# Fv designs against a helix-turn-helix protein from Promicromonospora

The feature that stands out at this site is an arginine on a target helix, which the starting antibody meets with two acids from its heavy chain. The target is a helix-turn-helix protein from Promicromonospora, a fold best known for binding DNA; the sequence shown may be one domain of it. Nothing described here has been made or tested in a laboratory: the structures and the binding effects are all computed.

Target sequence: MSDGQLRRMTGSEVWCAREALGLERSDLGRLLGNRAEIVRDWERGKLNVPFRVREQMDELEAITAKEVERLTADLRQMPQPVVVVYSDKEPQPPAVARFGVRWWRTVAARAAGNVPGTRIGTTSEIDSIGHES

Starting design, VH and VL: VH: QVQLQESGAEVMKPGASVKISCKATGYTLTIYIIEWVKQRPGHGLEWIGEILPSDGETYYNEKFKGKATFTADTSSNTAYMQLSSLTSEDSAVYYCARGRSFIDYWGQGTTLTVSS VL: DIELTQSPATLSVTPGDSVSLSCRASQSVLTLLHWYQQKSHESPRLLIKYANKLESGIPSRFSGSGSGTDFTLSINSVETEDFGMYFCQQTLIPPFTFGGGTKLEIK

Modelled complex:
Amino acid sequence: MSDGQLRRMTGSEVWCAREALGLERSDLGRLLGNRAEIVRDWERGKLNVPFRVREQMDELEAITAKEVERLTADLRQMPQPVVVVYSDKEPQPPAVARFGVRWWRTVAARAAGNVPGTRIGTTSEIDSIGHES
Amino acid sequence: QVQLQESGAEVMKPGASVKISCKATGYTLTIYIIEWVKQRPGHGLEWIGEILPSDGETYYNEKFKGKATFTADTSSNTAYMQLSSLTSEDSAVYYCARGRSFIDYWGQGTTLTVSS
Amino acid sequence: DIELTQSPATLSVTPGDSVSLSCRASQSVLTLLHWYQQKSHESPRLLIKYANKLESGIPSRFSGSGSGTDFTLSINSVETEDFGMYFCQQTLIPPFTFGGGTKLEIK
């Protein structure tokens, strides 16, 4: 009976979930069809959070978790596991462009935590490391 | 057994108003969203909007603002949609449905015919 | 509004054929895309939720795939009870629009 009625997320719950996913307000806004200012107003309590946002945030977490699983599996198959991360100024794979470079760093960090010895770096950082080995 | 029972078919004159009921049985109305959907031959399905019966908050497709009004009576476990200023374009089958994101149960539909 | 374009509009097949129905969104809907079946003179019923999750009680010959803008409903070995209309719906951004539908009919 603890879930007998629908309840909106609080602004703080949205804020914490967004930060845990590594999404900037502009990223979350774009993904949910809202401006960054609307997301800010939800988080600060100026606007009620729409009731459907809870399921949308849960789905974003599920998507993120699946990407972490996929990356973890890939890293386990590599003799020297490495993850490339990106800046806003360089071309990004479609998923990174869609969710954002900060989100991808969150995914990378979670996957690296699952596979000890994983190195994380930019393309140039990884090229330098590969040259030394 | 979850069921949404809509009120019966209506034949109305242009300019009138009609109120369609949607009685929920097998669950408590306030634990799901009630969606309203219009279906005309050749036009497929149109989302009219939704109501959260626990607090009465409504969201309307902009196309139906001023046309449709949703209410809910939690004591009778029944949701309602009123359509105002009827025209022939309002002739359709109207469904109530329940969900939280996807729709898992649909009413049987209410046929509305608007004719002069 | 997010437009969902379903293709083909009509698909004529013989029972036993395997088919795929397309739903394309005008912008990303993540995985919040659901599939419904509507048989003649009946209300719609849910088949697939969240792009690829089969609803309880739906035969395993139905499956869904896709994310973002391109989604597919697949029916492996169509049965006579499968003929009817198929609609997709997105529930990310209001209004929560439906596709125009695909009619699956006997050849």

Numbers run sequentially along each chain as shown, not by an antibody numbering scheme.

## The starting interface

The arginine is the target's R52. In the starting design, VH E35 and E50 form salt bridges with it, while VH I33 and L52 cover its neighbour F51. Nearby, VH E57 pairs with the target's R8, and VH R100 lies against L6. The light chain covers the other end of the site, where VL L30 reaches the target's L60 and F99, VL Y50 hydrogen-bonds to E55, and VL L92 and I93 sit near L32.

## VL T31→G

This replacement in CDR-L1 gives a better predicted binder than the starting design, and it becomes the best design so far. T31 hydrogen-bonds to the target's E59 and touches I63. G31 has no side chain to do either, but its backbone bonds to E59, and neighbouring VL L30 now reaches both E59 and I63. Glycine's small size probably lets the loop sit closer to the helix.

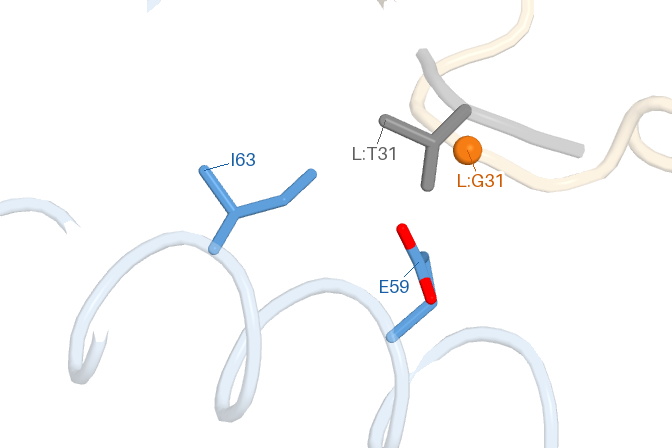
Close-up of VL T31→G, with the old side chain in gray, the new one in orange and the target's E59 and I63 in blue. Here and below, any dashes link polar atoms that lie close in one sampled model; only those that persist from model to model count as bonds in the text.

## VH S101→E

With this replacement in CDR-H3, predicted binding is far weaker, and the best design so far stays as it was. S101 bonds to the target's E55 through both its backbone and its side chain. With E101, the model finds no dependable placement for the antibody. Glutamate is larger than serine and carries the same negative charge as E55, so crowding and repulsion are the likely problems.

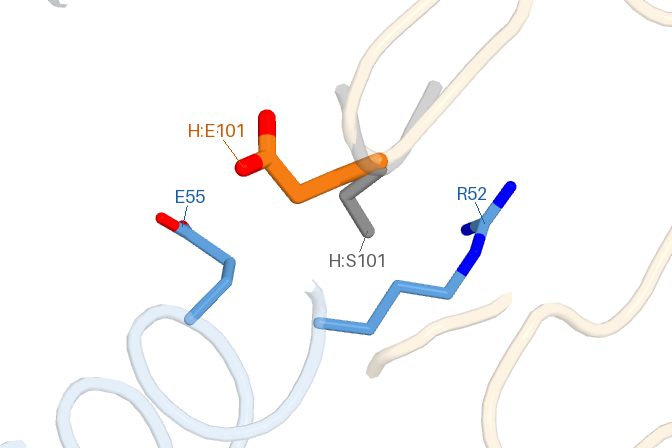
Close-up of VH S101→E beside the target's R52 and E55.

## VH I33→T/S54→G/S101→P

The three heavy-chain replacements together make a far poorer predicted binder, so none is kept. Beforehand, I33 in CDR-H1 rests against the target's R52, S54 in CDR-H2 has no lasting contact, and S101 bonds to E55. Afterwards the predicted complex is no longer reliable. Threonine gives up nonpolar surface and proline lacks serine's hydroxyl, and either could matter, but the trial cannot separate them.

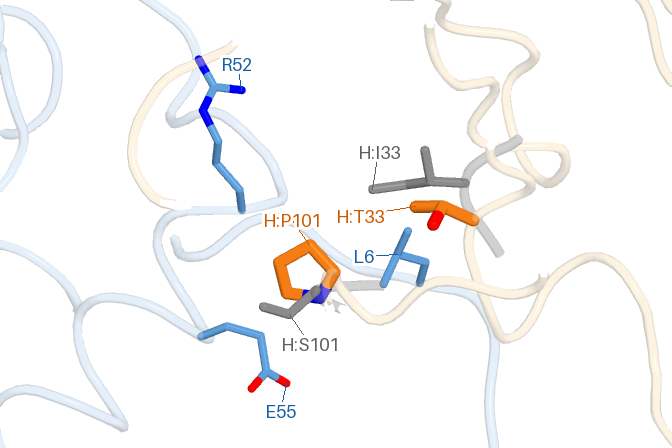
Close-up of VH S101→P and I33→T, with the target's L6, R52 and E55.

## VL L30→P

This design is expected to be a much weaker binder, and the leucine stays. L30 in CDR-L1 is in the middle of a largely greasy patch, touching the target's E59, L60, I63 and F99. The model cannot settle on a pose with P30. Proline is also nonpolar but smaller, so it probably fills less of the space between those residues.

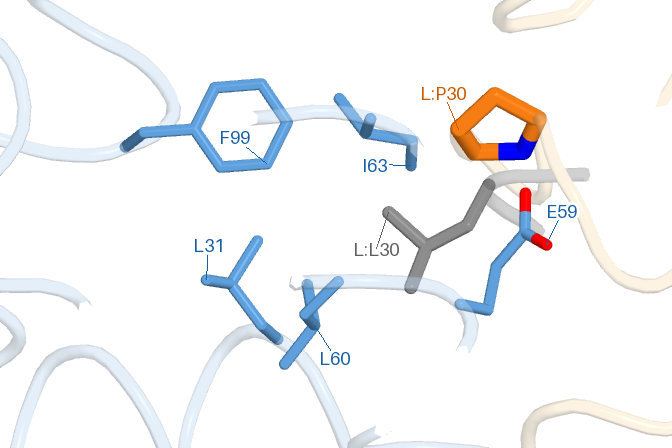
Close-up of VL L30→P, laid onto the earlier design's pose, with the target's L31, E59, L60, I63 and F99.

## VH D55→R/R100→Y/VL G31→T

Combining these three replacements leaves predicted binding far weaker, and the best design so far is unchanged. D55 in CDR-H2 forms a salt bridge with the target's R8. R100 in CDR-H3 uses its side chain to bond to the backbone of D3 and to cover L6, while its own backbone bonds to R52. G31 bonds to E59 through its backbone. No trustworthy pose remains to show what replaces these contacts. Arginine at 55 would face R8 with like charge, a plausible fault, though the blame cannot be divided among the three.

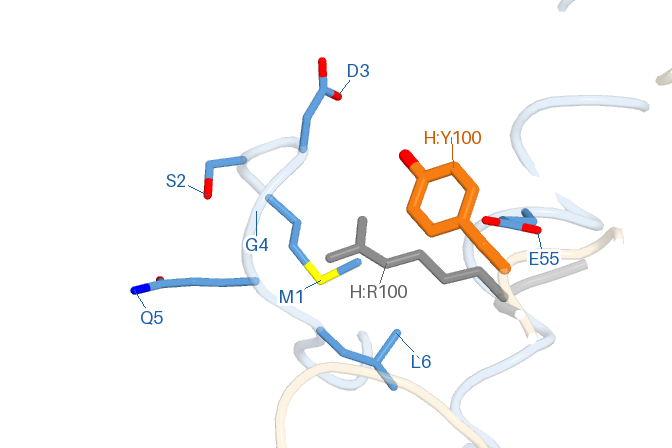
Close-up of VH R100→Y, laid onto the earlier design's pose, with the target's M1, S2, D3, G4, Q5, L6 and E55.

## VL G31→R

Arginine at this position makes a poorer predicted binder, and G31 is kept. Where glycine offers only a backbone bond to the target's E59, R31 forms a salt bridge with that residue and lies against it. It also comes close to K66, which is positive too. That like charge, along with the added bulk, may cost more than the salt bridge returns. Two heavy-chain hydrogen bonds also disappear, from R100 to the backbone of D3 and from S101 to E55.

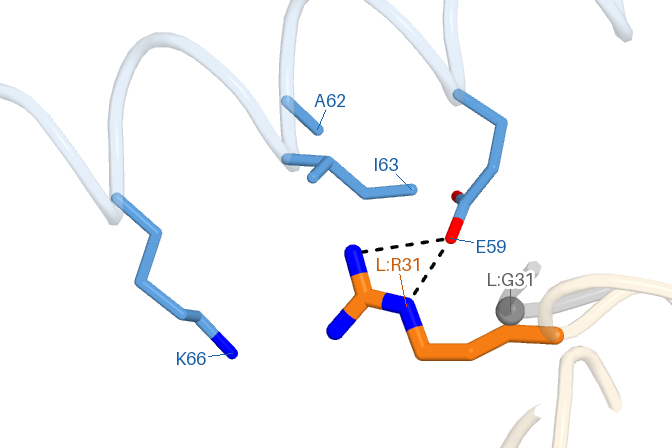
Close-up of VL G31→R, with the target's E59, A62, I63 and K66.

## VH R100→E

Predicted binding is far weaker with this single replacement, which is not carried forward. R100 holds the target's N-terminal loop, bonding to the backbone of D3 and resting on L6, and its own backbone bonds to R52. E100 yields no convincing complex. Reversing the charge close to the acidic D3 is a likely cause.

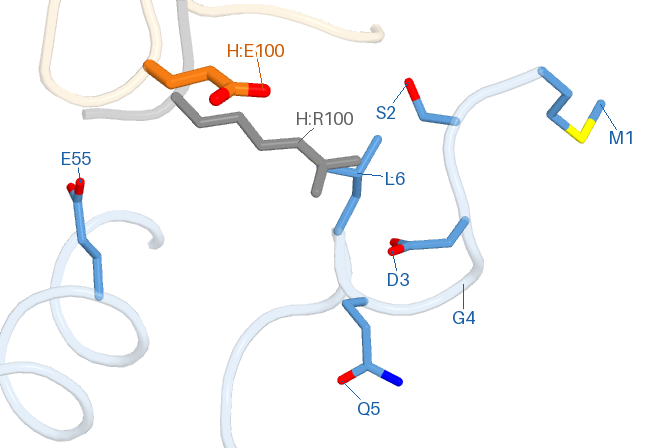
Close-up of VH R100→E, with the target's M1, S2, D3, G4, Q5, L6 and E55.

## VL Y50→W

Tryptophan here is expected to bind about as well as tyrosine, so the best design so far stands. Y50 in CDR-L2 hydrogen-bonds to the target's E55, and W50 does the same. Both side chains are aromatic and able to hydrogen-bond, which probably makes them interchangeable. Elsewhere, VH R100 loses its bond to the backbone of D3, while VH I31 settles against G4.

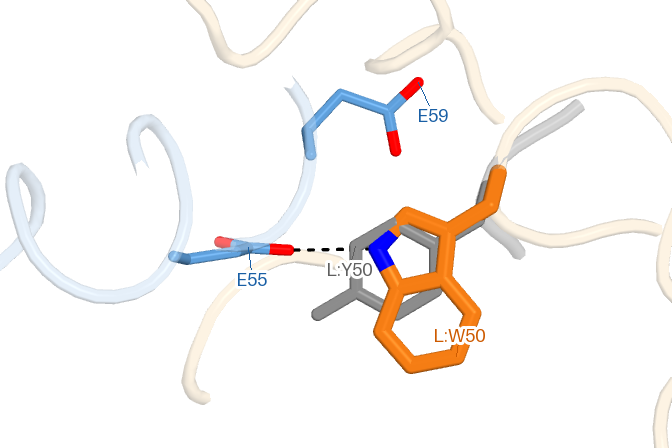
Close-up of VL Y50→W, with the target's E55 and E59.

## VH E35→D

Shortening this acid leaves predicted binding essentially level, and E35 is retained. E35 in CDR-H1 forms a salt bridge with the target's R52, and D35 forms one too. The negative charge survives the loss of length, which is the simplest reading of the result. The other shifts are small: VH S101 now touches E55 instead of hydrogen-bonding to it, and VL L30 loses its contact with E59.

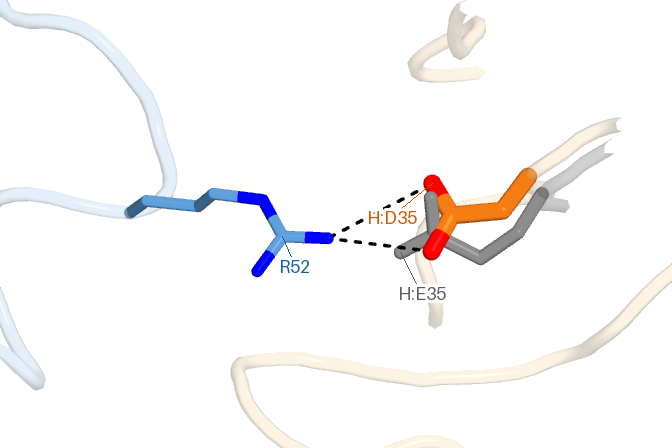
Close-up of VH E35→D beside the target's R52.

## VH E50→D/S101→R/VL L32→T

This trio gives a far poorer predicted binder, and all three replacements are dropped. E50 in CDR-H2 holds the target's R52 by a salt bridge, S101 bonds to E55, and L32 in CDR-L1 rests against Q56 and E59. The changed antibody has no reliable predicted position on the target. Arginine is much bulkier than serine and threonine less greasy than leucine, so either may contribute, but nothing here singles one out.

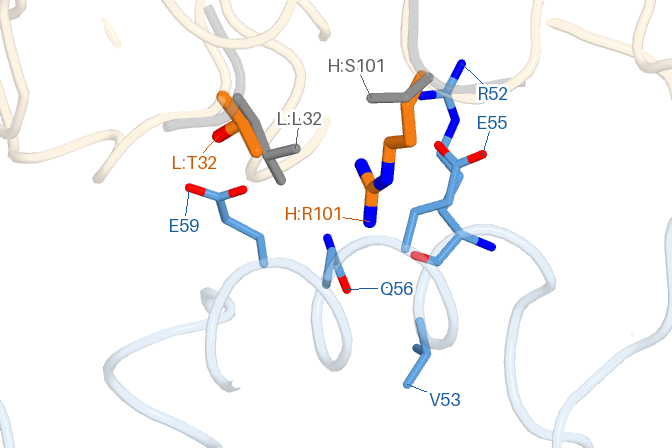
Close-up of VH S101→R and VL L32→T, laid onto the earlier design's pose, with the target's R52, V53, E55, Q56 and E59.

## VL I93→Y

Tyrosine at this CDR-L3 position makes a weaker predicted binder, and isoleucine remains. Both side chains touch the target's L32 and G33, so the local contacts do not explain the drop. VH R100 loses its bond to the backbone of D3, but the same loss accompanies VL Y50→W without a penalty. Tyrosine's extra size and polarity beside L32 may be a poor match.

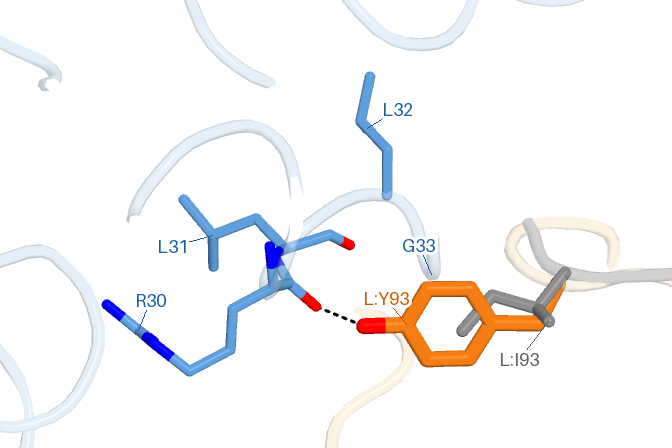
Close-up of VL I93→Y, with the target's R30, L31, L32 and G33.

## VL S28→D

With aspartate in CDR-L1, predicted binding is far stronger, and this becomes the best design so far, with VL G31 still in place. S28 makes no lasting contact with the target. D28 forms a salt bridge with R98, on the helix that also carries F99. An acid facing a previously unpaired arginine is the likely source of the gain, and the rest of the interface hardly changes.

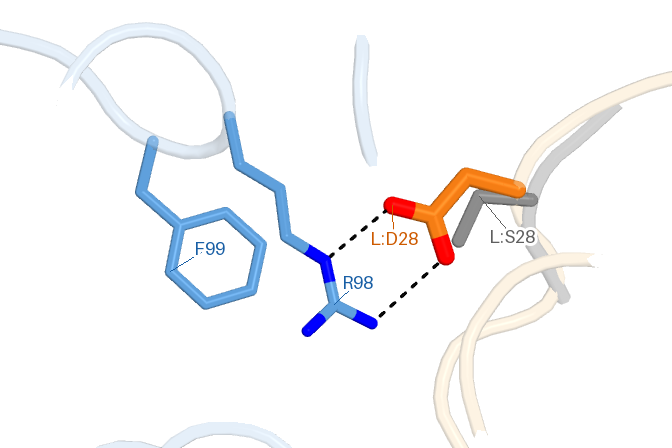
Close-up of VL S28→D, with the target's R98 and F99.

## VH I31→R

On its own, this CDR-H1 replacement makes no real difference to predicted binding and is not adopted. I31 rests against the target's G4, whereas R31 reaches the backbone of D3 with a hydrogen bond. At the same time, neighbouring VH I33 loses its contact with R52. A polar contact gained for nonpolar contacts lost may simply balance out.

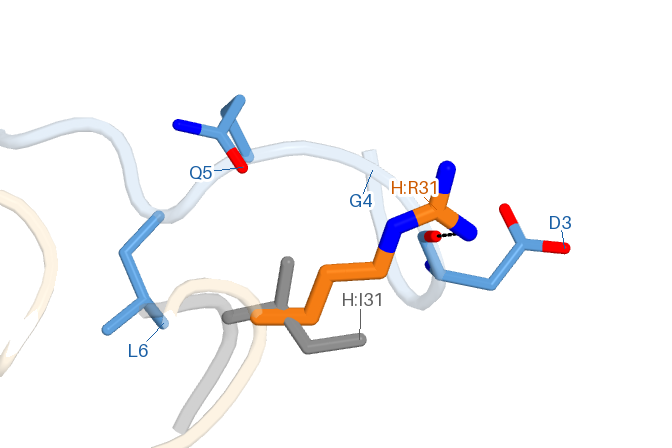
Close-up of VH I31→R, with the target's D3, G4, Q5 and L6.

## VH I31→R/L52→A/VL P94→L

Together these replacements give a better predicted binder, and all three join VL G31 and D28 in the best design so far. R31 now forms a salt bridge with the target's D3. A52 still touches F51, as the larger L52 does, and VH D55 also comes to rest on F51. L94 in CDR-L3 covers R52, where P94 makes no lasting contact. In exchange, VH E35 and E50 lose their salt bridges with R52, and VH I33 moves from R52 to L6. Since I31→R alone changes little, the gain may depend on the other two or on the combination; the trial does not say which.

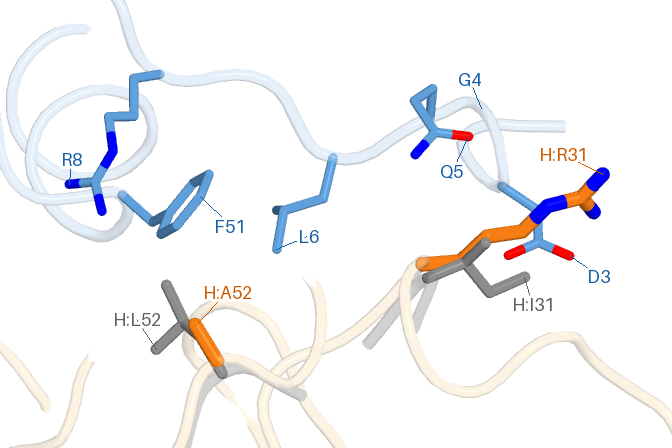
Close-up of VH I31→R and L52→A, with the target's D3, G4, Q5, L6, R8 and F51.

## VL L92→F

Phenylalanine makes this a far poorer predicted binder, and L92 stays. Both residues, in CDR-L3, bond to the target's Q56 through the backbone. The leucine side chain also rests on Q56, while the phenylalanine turns to L31 and L32. Those contacts look reasonable and do not account for so large a drop; the bulk of the aromatic ring may be hard to fit.

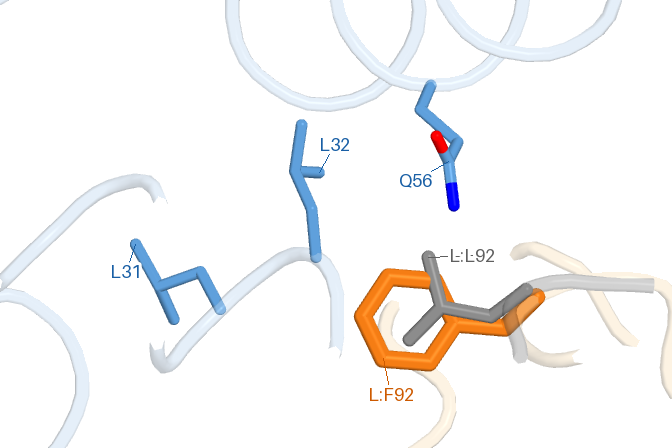
Close-up of VL L92→F, with the target's L31, L32 and Q56.

## VH T30→D

Aspartate here leaves predicted binding about the same, so the best design so far does not change. T30, in CDR-H1, only grazes the target's Q5 and L6, and D30 only grazes L6. A side chain with so little contact probably has little influence, whatever its charge.

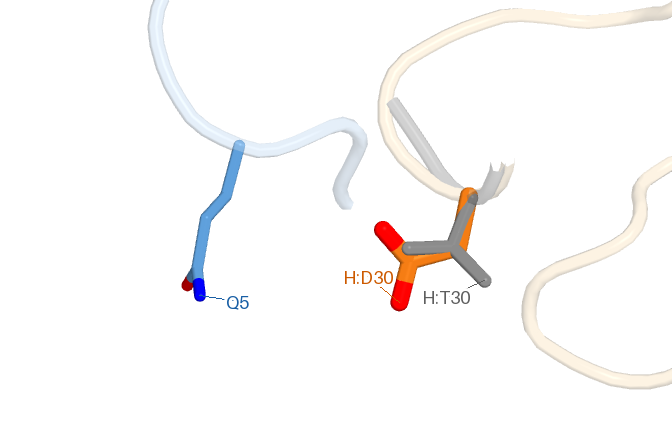
Close-up of VH T30→D beside the target's Q5.

## The overall best design

The overall best is the design with VH I31→R/L52→A and VL S28→D/T31→G/P94→L. Its predicted binding is far stronger than that of the starting design, and its modelled interface is confident.

Sequence of the overall best design, VH and VL: VH: QVQLQESGAEVMKPGASVKISCKATGYTLTRYIIEWVKQRPGHGLEWIGEIAPSDGETYYNEKFKGKATFTADTSSNTAYMQLSSLTSEDSAVYYCARGRSFIDYWGQGTTLTVSS VL: DIELTQSPATLSVTPGDSVSLSCRASQDVLGLLHWYQQKSHESPRLLIKYANKLESGIPSRFSGSGSGTDFTLSINSVETEDFGMYFCQQTLILPFTFGGGTKLEIK

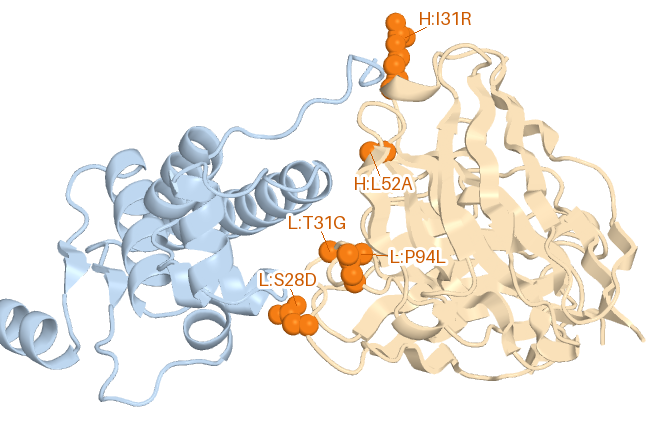
The whole final complex, with the target in pale blue, the binder in pale orange and the side chains that differ from the start as orange spheres.

## What this target wants from a binder

The predictions favor a light chain that places a greasy side chain at VL 30, among the target's L60, I63 and F99, with a very small residue beside it at VL 31. Threonine and arginine both do worse than glycine there. An acid at VL 28 to pair with R98 is the clearest single gain. In CDR-L3, leucine at 92 and isoleucine at 93 are favored over the larger aromatics tried, while VL 50 accepts either tyrosine or tryptophan opposite E55.

On the heavy chain, the predictions favor keeping arginine at VH 100, near D3 and L6, and a small polar residue at VH 101, next to E55. Glutamate fails at both positions; the other replacements tried there came only in groups, so they are weaker evidence. An acid at VH 55 suits R8, though its replacement was never tested alone. Arginine at VH 31 can pair with D3, but helps only in company.

R52 itself is less demanding than it first appears. Aspartate serves as well as glutamate at VH 35, and the best design loses both acidic salt bridges to R52 while VL L94 covers it. What to avoid is clearer: acids next to E55 or D3, extra positive charge near K66, and bulk where the light chain sits close to the helices.